A nanobody against an actinomycete helix-turn-helix protein

The surface covered by this nanobody was a largely helical patch, with adjoining loops, on a helix-turn-helix domain containing protein from Actinomycetes. It combined acidic and other polar side chains with leucines and aromatic rings. All structures and binding effects described here were inferred by computation, and none was measured.

Target sequence: MKADRPRRARQLGSEQVEQLIADYQSGATVYELGDRFGIERRTVSNILHRHGVPMRRRGLSPEQVDDAIHLYKLGWSLARVGDHFGVNHTTVLNKLRERGIPTRDSHGRPRVEAGGTR

Starting binder sequence: EVKLVESGGGLVQPGGSLRLSCAASGGDLDLPGMGWYRQTPGKQRDLVADISLSGRTKYGDSVKGRFTISRDNTKNTVYLQMNSLKPEDTAVYYCARKNPYRGGYDERDYDYWGQGTQVTVSS

This is the structural model for those sequences.
């Protein structure tokens, strides 16, 4: 939340959403936007997805893959790891599979919700 | 708001040692990649060392074998142990937090910077 307004803390007004999208498209990171608008990084990503704004496509460097594995083993969901690095969760999944890391979400439940294991 | 505060700089003789600290506050408790850069007047900031969240390290060529980066996640602090110091190590040393969306080691790949601490190596 940009200010601690009592109006449902996770909701931005339409002008704020327009500004957030414009800032993202001008190169701001999800981290900067979360700080700037007073909302969680996941909320920024959700706003971008809801409004059809494509996430910037980036591969993971080998060092980033090591960190992704580390976060996943700490219990982070694939979606949360993806949000952290600004990549689609399927990019994270593919990199874990390339490194031979078993995934928890697809093993246990055909319909396991992403992020449920945060 | 992430805030980075360096400490441990100072004046030291050639061959001496210093230990720099970078305390992070604000933001998430899980620190992303953290690094140390140094800058001499008239030059761009050069990578000294980087340590990833998982503990993988990278060093600038001129400091390999002499400097060691480490991190203590319980204190949100990153350290740079500097041994066998030389006059050419004289610089302002900056702590920086890696932008997790970027995979390189250029200055632009770090999104938060401390104000710097001076290290002077002179006889």

Residues are numbered sequentially along each chain, without an antibody numbering scheme. Every mutation was made in one of the binder's three recognition loops, CDR1 to CDR3. Each trial was compared with the parent, meaning the best design up to that point. The first parent was the starting binder, which could not be placed reliably on the target.

1. The L31F variant was predicted to engage the target about as strongly as the parent did. The new phenylalanine in CDR1 only grazed target L74. An aromatic ring offers more nonpolar surface than leucine, but apparently too little of it was buried to matter. The starting binder remained the parent.

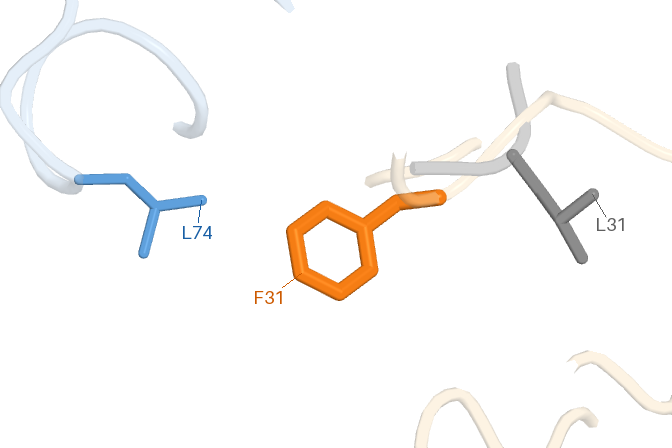
L31F beside target L74, with the old side chain gray, the new one orange and target residues blue. Dashes in these pictures mark polar contacts in a single prediction; the description keeps to bonds found in a majority of the models.

2. With L31F, Y101R and Y105K present, the binder's modelled hold on the target tightened. F31 still only brushed target L74. In CDR3, R101 hydrogen-bonded to the backbone of target D83 and lay against F85 and G86, while K105 formed a salt bridge with target E63. Positive side chains plausibly suited this acidic region, although the trial did not separate their contributions. All three mutations were carried forward.

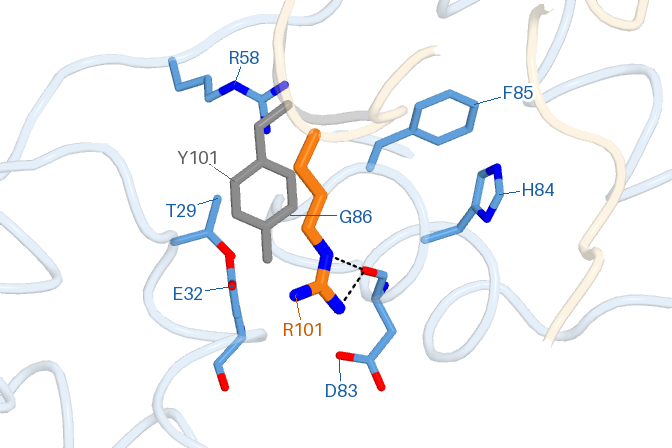
Y101R with target D83, H84, F85 and G86.

3. What L53H produced was weaker predicted binding. In the parent, L53 of CDR2 rested against target D67, H70 and L71, and its backbone hydrogen-bonded to D67. Histidine kept those neighbours and gained a hydrogen bond to target H70, but lost the backbone bond. The new polar contact seemingly did not make up for the fit that leucine allowed, and L53 was kept.

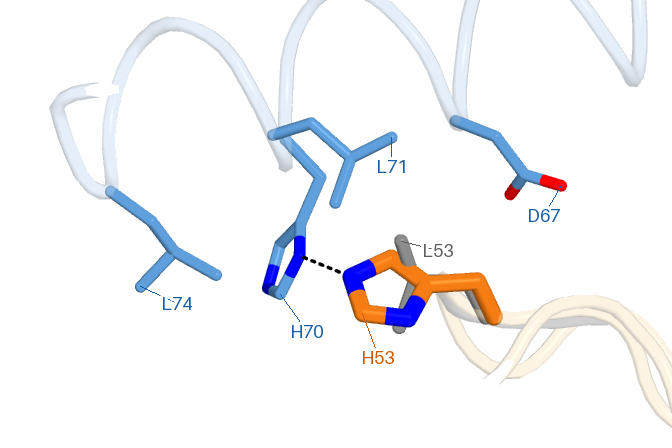
L53H with target D67, H70, L71 and L74.

4. The R101N variant was computed to bind less strongly than the parent. Asparagine hydrogen-bonded to the backbone of target G86 instead of D83 and gave up arginine's packing against F85 and G86. The binder's neighbouring P100 also lost its packing with target F85. The shorter side chain probably could not supply both a polar tip and a long packing surface, so R101 stayed.

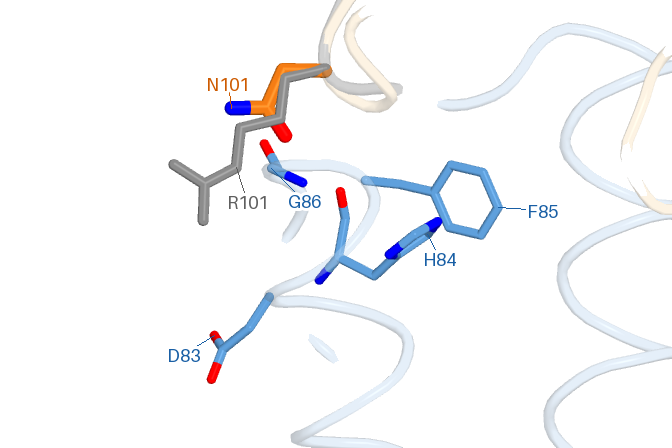
R101N beside target D83, H84, F85 and G86.

5. With D50E and R101K present, the predicted hold loosened. The parent's D50 already sat near the like charge of target E63, and a longer glutamate may have increased the repulsion. Lysine preserved the charge at binder position 101 but lacked arginine's broad hydrogen-bonding group. The variant had no dependable pose in which to check either explanation, and it was set aside.

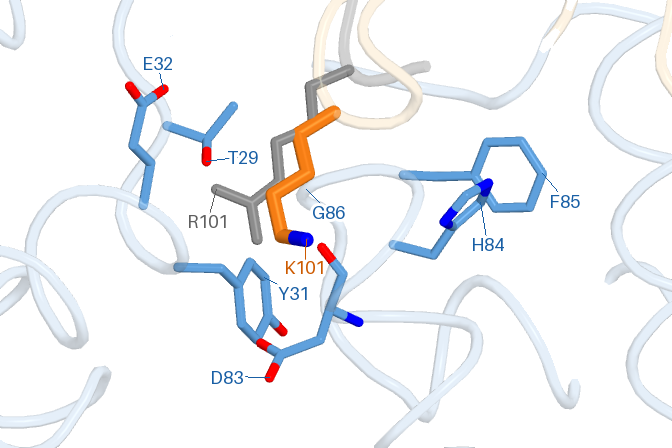
R101K among target residues including E32, D83 and F85.

6. What G55H, R101G and D106Y produced was far weaker predicted binding. Binder G55 and D106 had made no consistent target contact, whereas glycine at 101 removed a side chain that had reached target D83, F85 and G86. That loss was a plausible cause, but the variant could not be placed with confidence, and the two bulkier residues may also have contributed. The parent was retained.

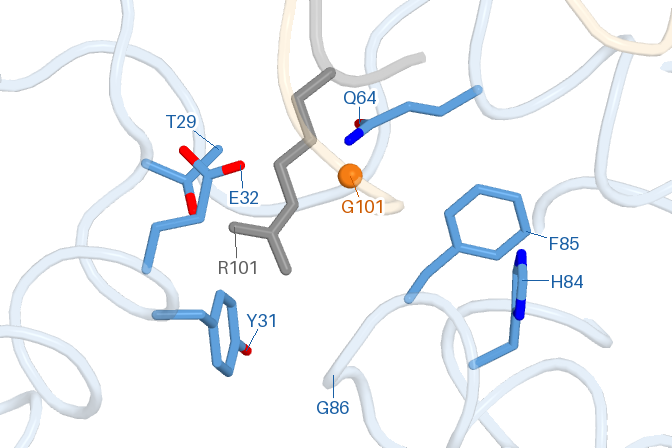
R101G with target Q64, H84, F85 and G86.

7. The S54L variant was predicted to engage the target far less strongly than the parent did. Binder S54 had nestled against target D66 and hydrogen-bonded to D67 through both backbone and side chain. Leucine removed the hydroxyl and added nonpolar bulk beside two carboxylates, and no reliable pose remained. This single mutation suggested a need for a small polar residue here, and serine was kept.

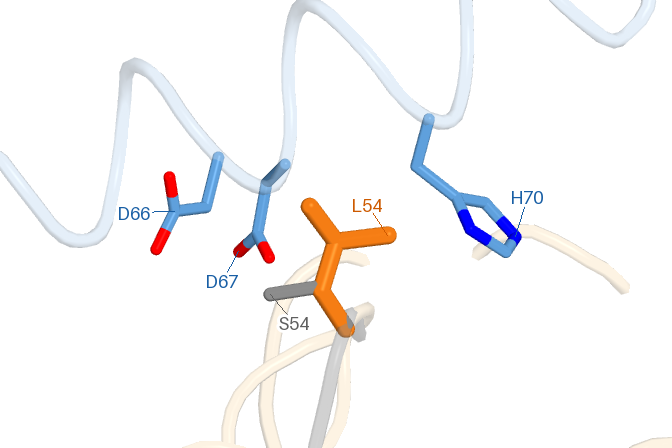
S54L beside target D66, D67 and H70.

8. With F31L, K105Y and D109N present, the computed hold loosened. Y105 merely skimmed target E63, where lysine had formed a salt bridge. L31 made no lasting contact, binder D30 lost its packing against target W76, and N109 only brushed target G27 and A28. Losing the charge pair and the CDR1 contacts could each have mattered. None of the mutations was kept.

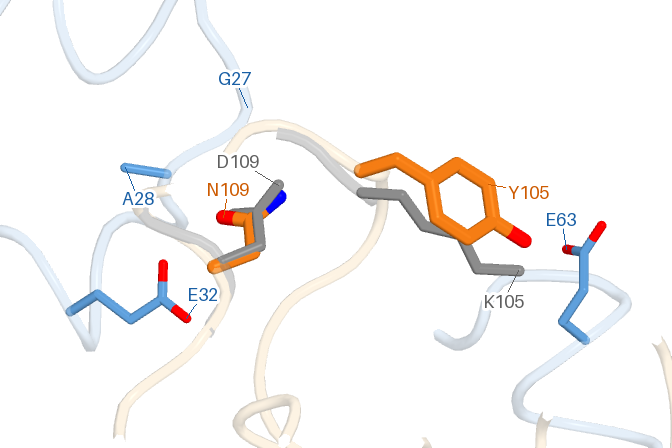
D109N and K105Y with target G27, A28, E32 and E63.

9. What R101G and E107G produced was much weaker predicted binding. Binder E107 had no stable target contact, so suspicion again fell on the loss of R101's interactions with target D83, F85 and G86. Two added glycines could also have made CDR3 more flexible and costlier to order. The variant's position was too uncertain to distinguish these possibilities, and the parent stood.

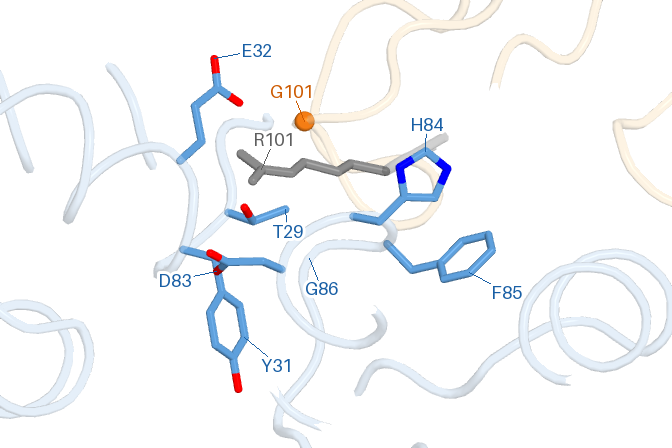
R101G near target Y31, E32, D83 and F85.

10. The variant carrying S54T, R101S and K105Y was predicted to bind less strongly than the parent. All three binder positions had made polar contacts, with target D67, D83 and E63 respectively. Threonine kept a hydroxyl but added a methyl group, while the other mutations each removed a positive charge. No trustworthy pose emerged, the loss could not be apportioned, and the variant was dropped.

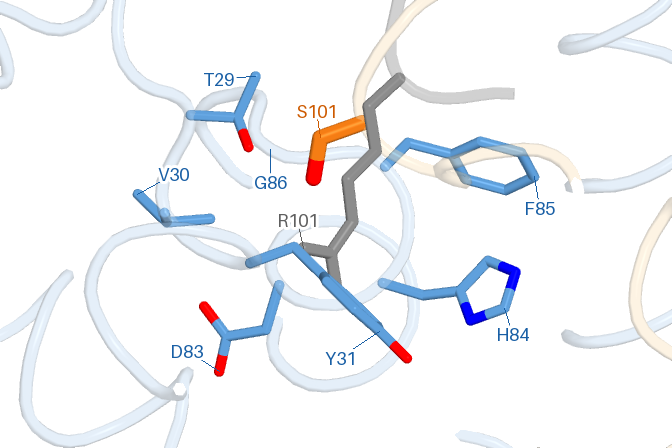
R101S with target D83, H84, F85 and G86.

11. With D30Y, R101G and K105Y present, the modelled hold slackened. The parent's D30 had lain against target W76, but the variant could not be positioned well enough to show what tyrosine did there. Removing both R101 and K105 offered a likely explanation and left the effect of D30Y unresolved. The parent was unchanged.

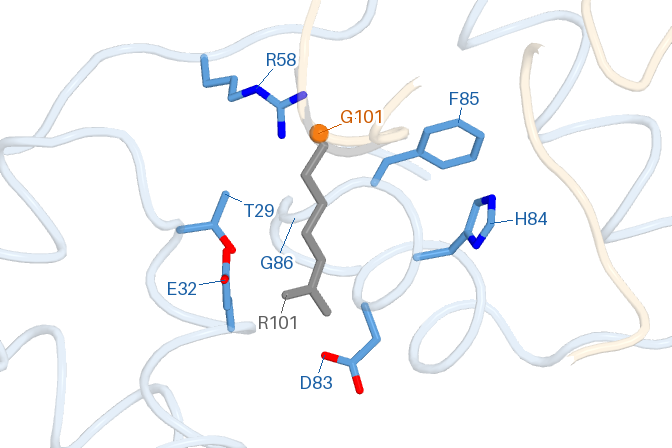
R101G among target residues including R58, D83 and F85.

12. What D30Y and P32N produced was tighter predicted binding. Y30 packed against target L74, replacing aspartate's contact with W76. N32 lightly touched target H84, where proline had made no regular contact, and the backbone of binder F31 gained a hydrogen bond to H84. Tyrosine may have suited the nonpolar patch, and removing proline may have let CDR1 settle closer. The mutations were carried forward together, with neither credited alone.

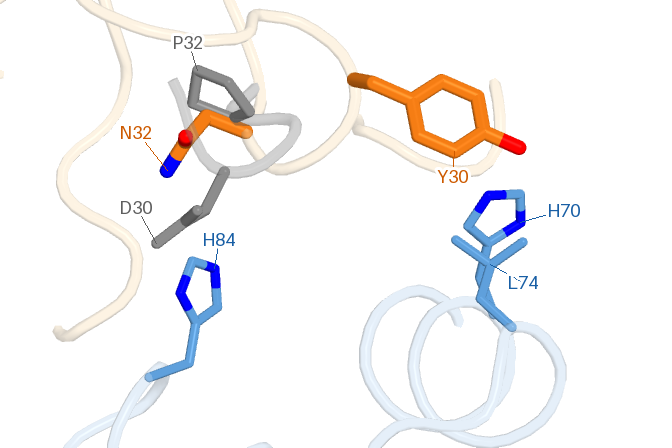
D30Y and P32N with target H70, L74 and H84.

13. The variant carrying R56W and P100Y was computed to engage the target far less strongly than the parent did. W56 still lay against target P62 and E63 and avoided the like charge of target R99, but a hydrogen bond replaced the salt bridge to D66. Y100 kept the packing with target H84 and F85, added contacts with D67, and switched its backbone hydrogen bond from target Q64 to R58. Binder K98 replaced K105 as the partner of target E63. The large rings appeared to rearrange the polar network at a cost the new contacts did not repay, and both were discarded.

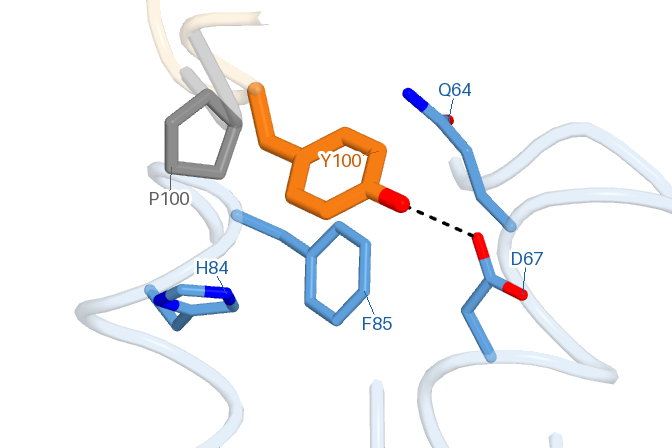
P100Y with target Q64, D67, H84 and F85.

14. With G103Q present, the binder's predicted hold tightened. Glycine had scarcely reached target S61 and Q64. Glutamine packed against both and hydrogen-bonded to Q64 and to the backbone of target G59. Its amide, able to donate and accept hydrogen bonds, seemed well matched to this underused polar site. The variant became the parent.

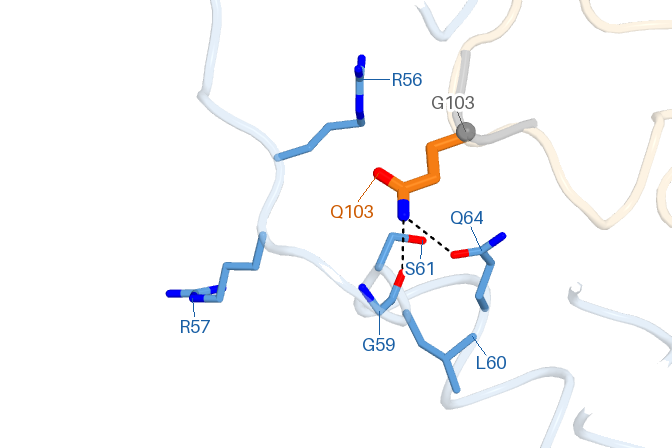
G103Q beside target G59, S61 and Q64.

15. What R108S produced was essentially unaltered predicted binding. Neither arginine nor serine kept up a contact with the target at this CDR3 position. Positive charge therefore seemed to matter little where it had no partner. The parent kept R108.

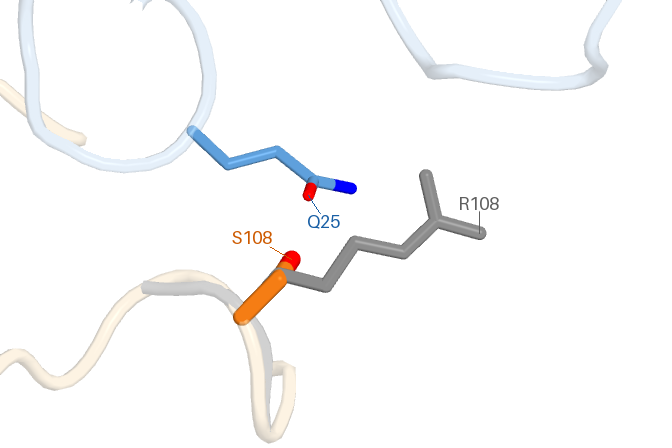
R108S with target Q25.

16. The variant carrying F31W, R101S and R108S was predicted to bind less strongly than the parent. By this stage F31 packed against target L71, L74 and W76, and tryptophan reproduced those contacts along with the backbone bond to H84. The parent's R101 had also acquired a salt bridge with target D83. Serine lost that bridge, the hydrogen bond and the packing, only grazing target Q64, H84 and F85, although binder R102 gained a backbone bond to target Q64. Since R108S alone was neutral, R101S was the likeliest cause, though a cost from F31W was not excluded. The parent was retained.

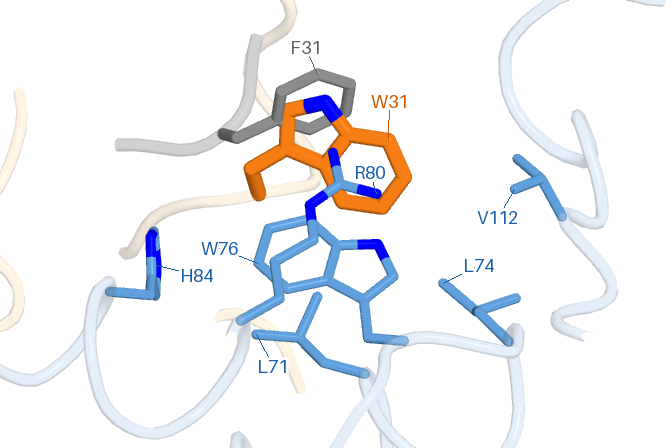
F31W with target L71, L74, W76 and H84.

17. With L53H, P100N and R102E present, the modelled hold loosened greatly. L53H had already been unfavorable alone. In the parent, P100 had rested against target H84 and F85 and bonded through its backbone to Q64, while R102 had hydrogen-bonded to the backbone of target S26. Losing proline's rigidity and reversing a charge may have compounded the damage, but no reliable pose was available to show how. The variant was not kept.

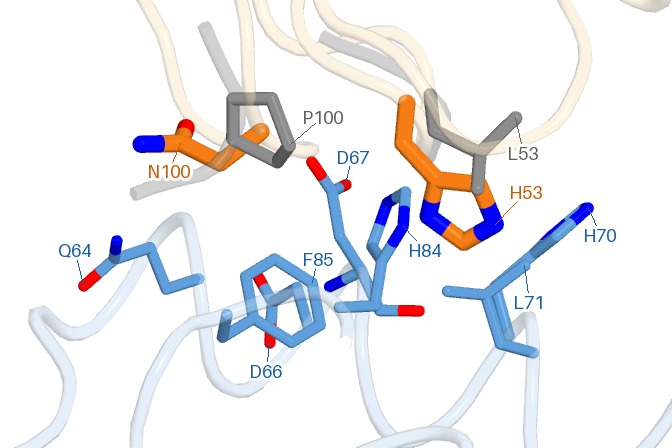
L53H and P100N with target Q64, D67, H70, H84 and F85.

The best design was the one from trial 14, carrying D30Y, L31F, P32N, Y101R, G103Q and Y105K. It was predicted to bind far better than the starting binder, with a confidently modelled interface.

Final binder sequence: EVKLVESGGGLVQPGGSLRLSCAASGGDLYFNGMGWYRQTPGKQRDLVADISLSGRTKYGDSVKGRFTISRDNTKNTVYLQMNSLKPEDTAVYYCARKNPRRQGKDERDYDYWGQGTQVTVSS

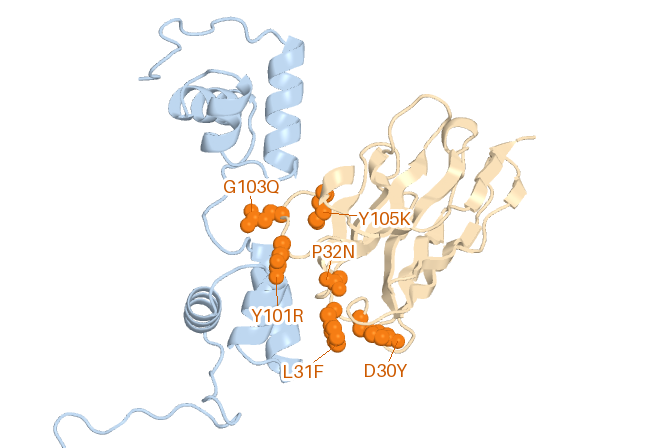
The final complex, with the target pale blue, the binder pale orange and side chains that differ from the start as orange spheres.

Against this target, the predictions favored a CDR2 fitted to the acidic helix bearing E63, D66 and D67. The small hydroxyl side chains of binder S52 and S54 hydrogen-bonded to target D67, nonpolar L53 lay against target H70 and L71, and positive R56 paired with target D66. In CDR1, they favored aromatic F31 against target L71, L74 and W76, together with the Y30 and N32 pair, whose asparagine hydrogen-bonded to target H84 in the final model.

In CDR3, the favored arrangement placed compact P100 against target H84 and F85, and a long, positive R101 across target D83, F85 and G86. Binder R102 reached the backbone of target S26, the amide of Q103 linked target G59 and Q64, and K105 supplied a countercharge for target E63.

Single mutations argued most strongly against nonpolar bulk at binder position 54, and also against histidine at 53 and asparagine at 101. Combined mutations warned, less specifically, against large rings at both 56 and 100 and against removing R101 or K105. Overall, the predictions favored preserving the hydrogen bonds and charge pairs around the target's acidic residues while extending side chains toward partners within reach.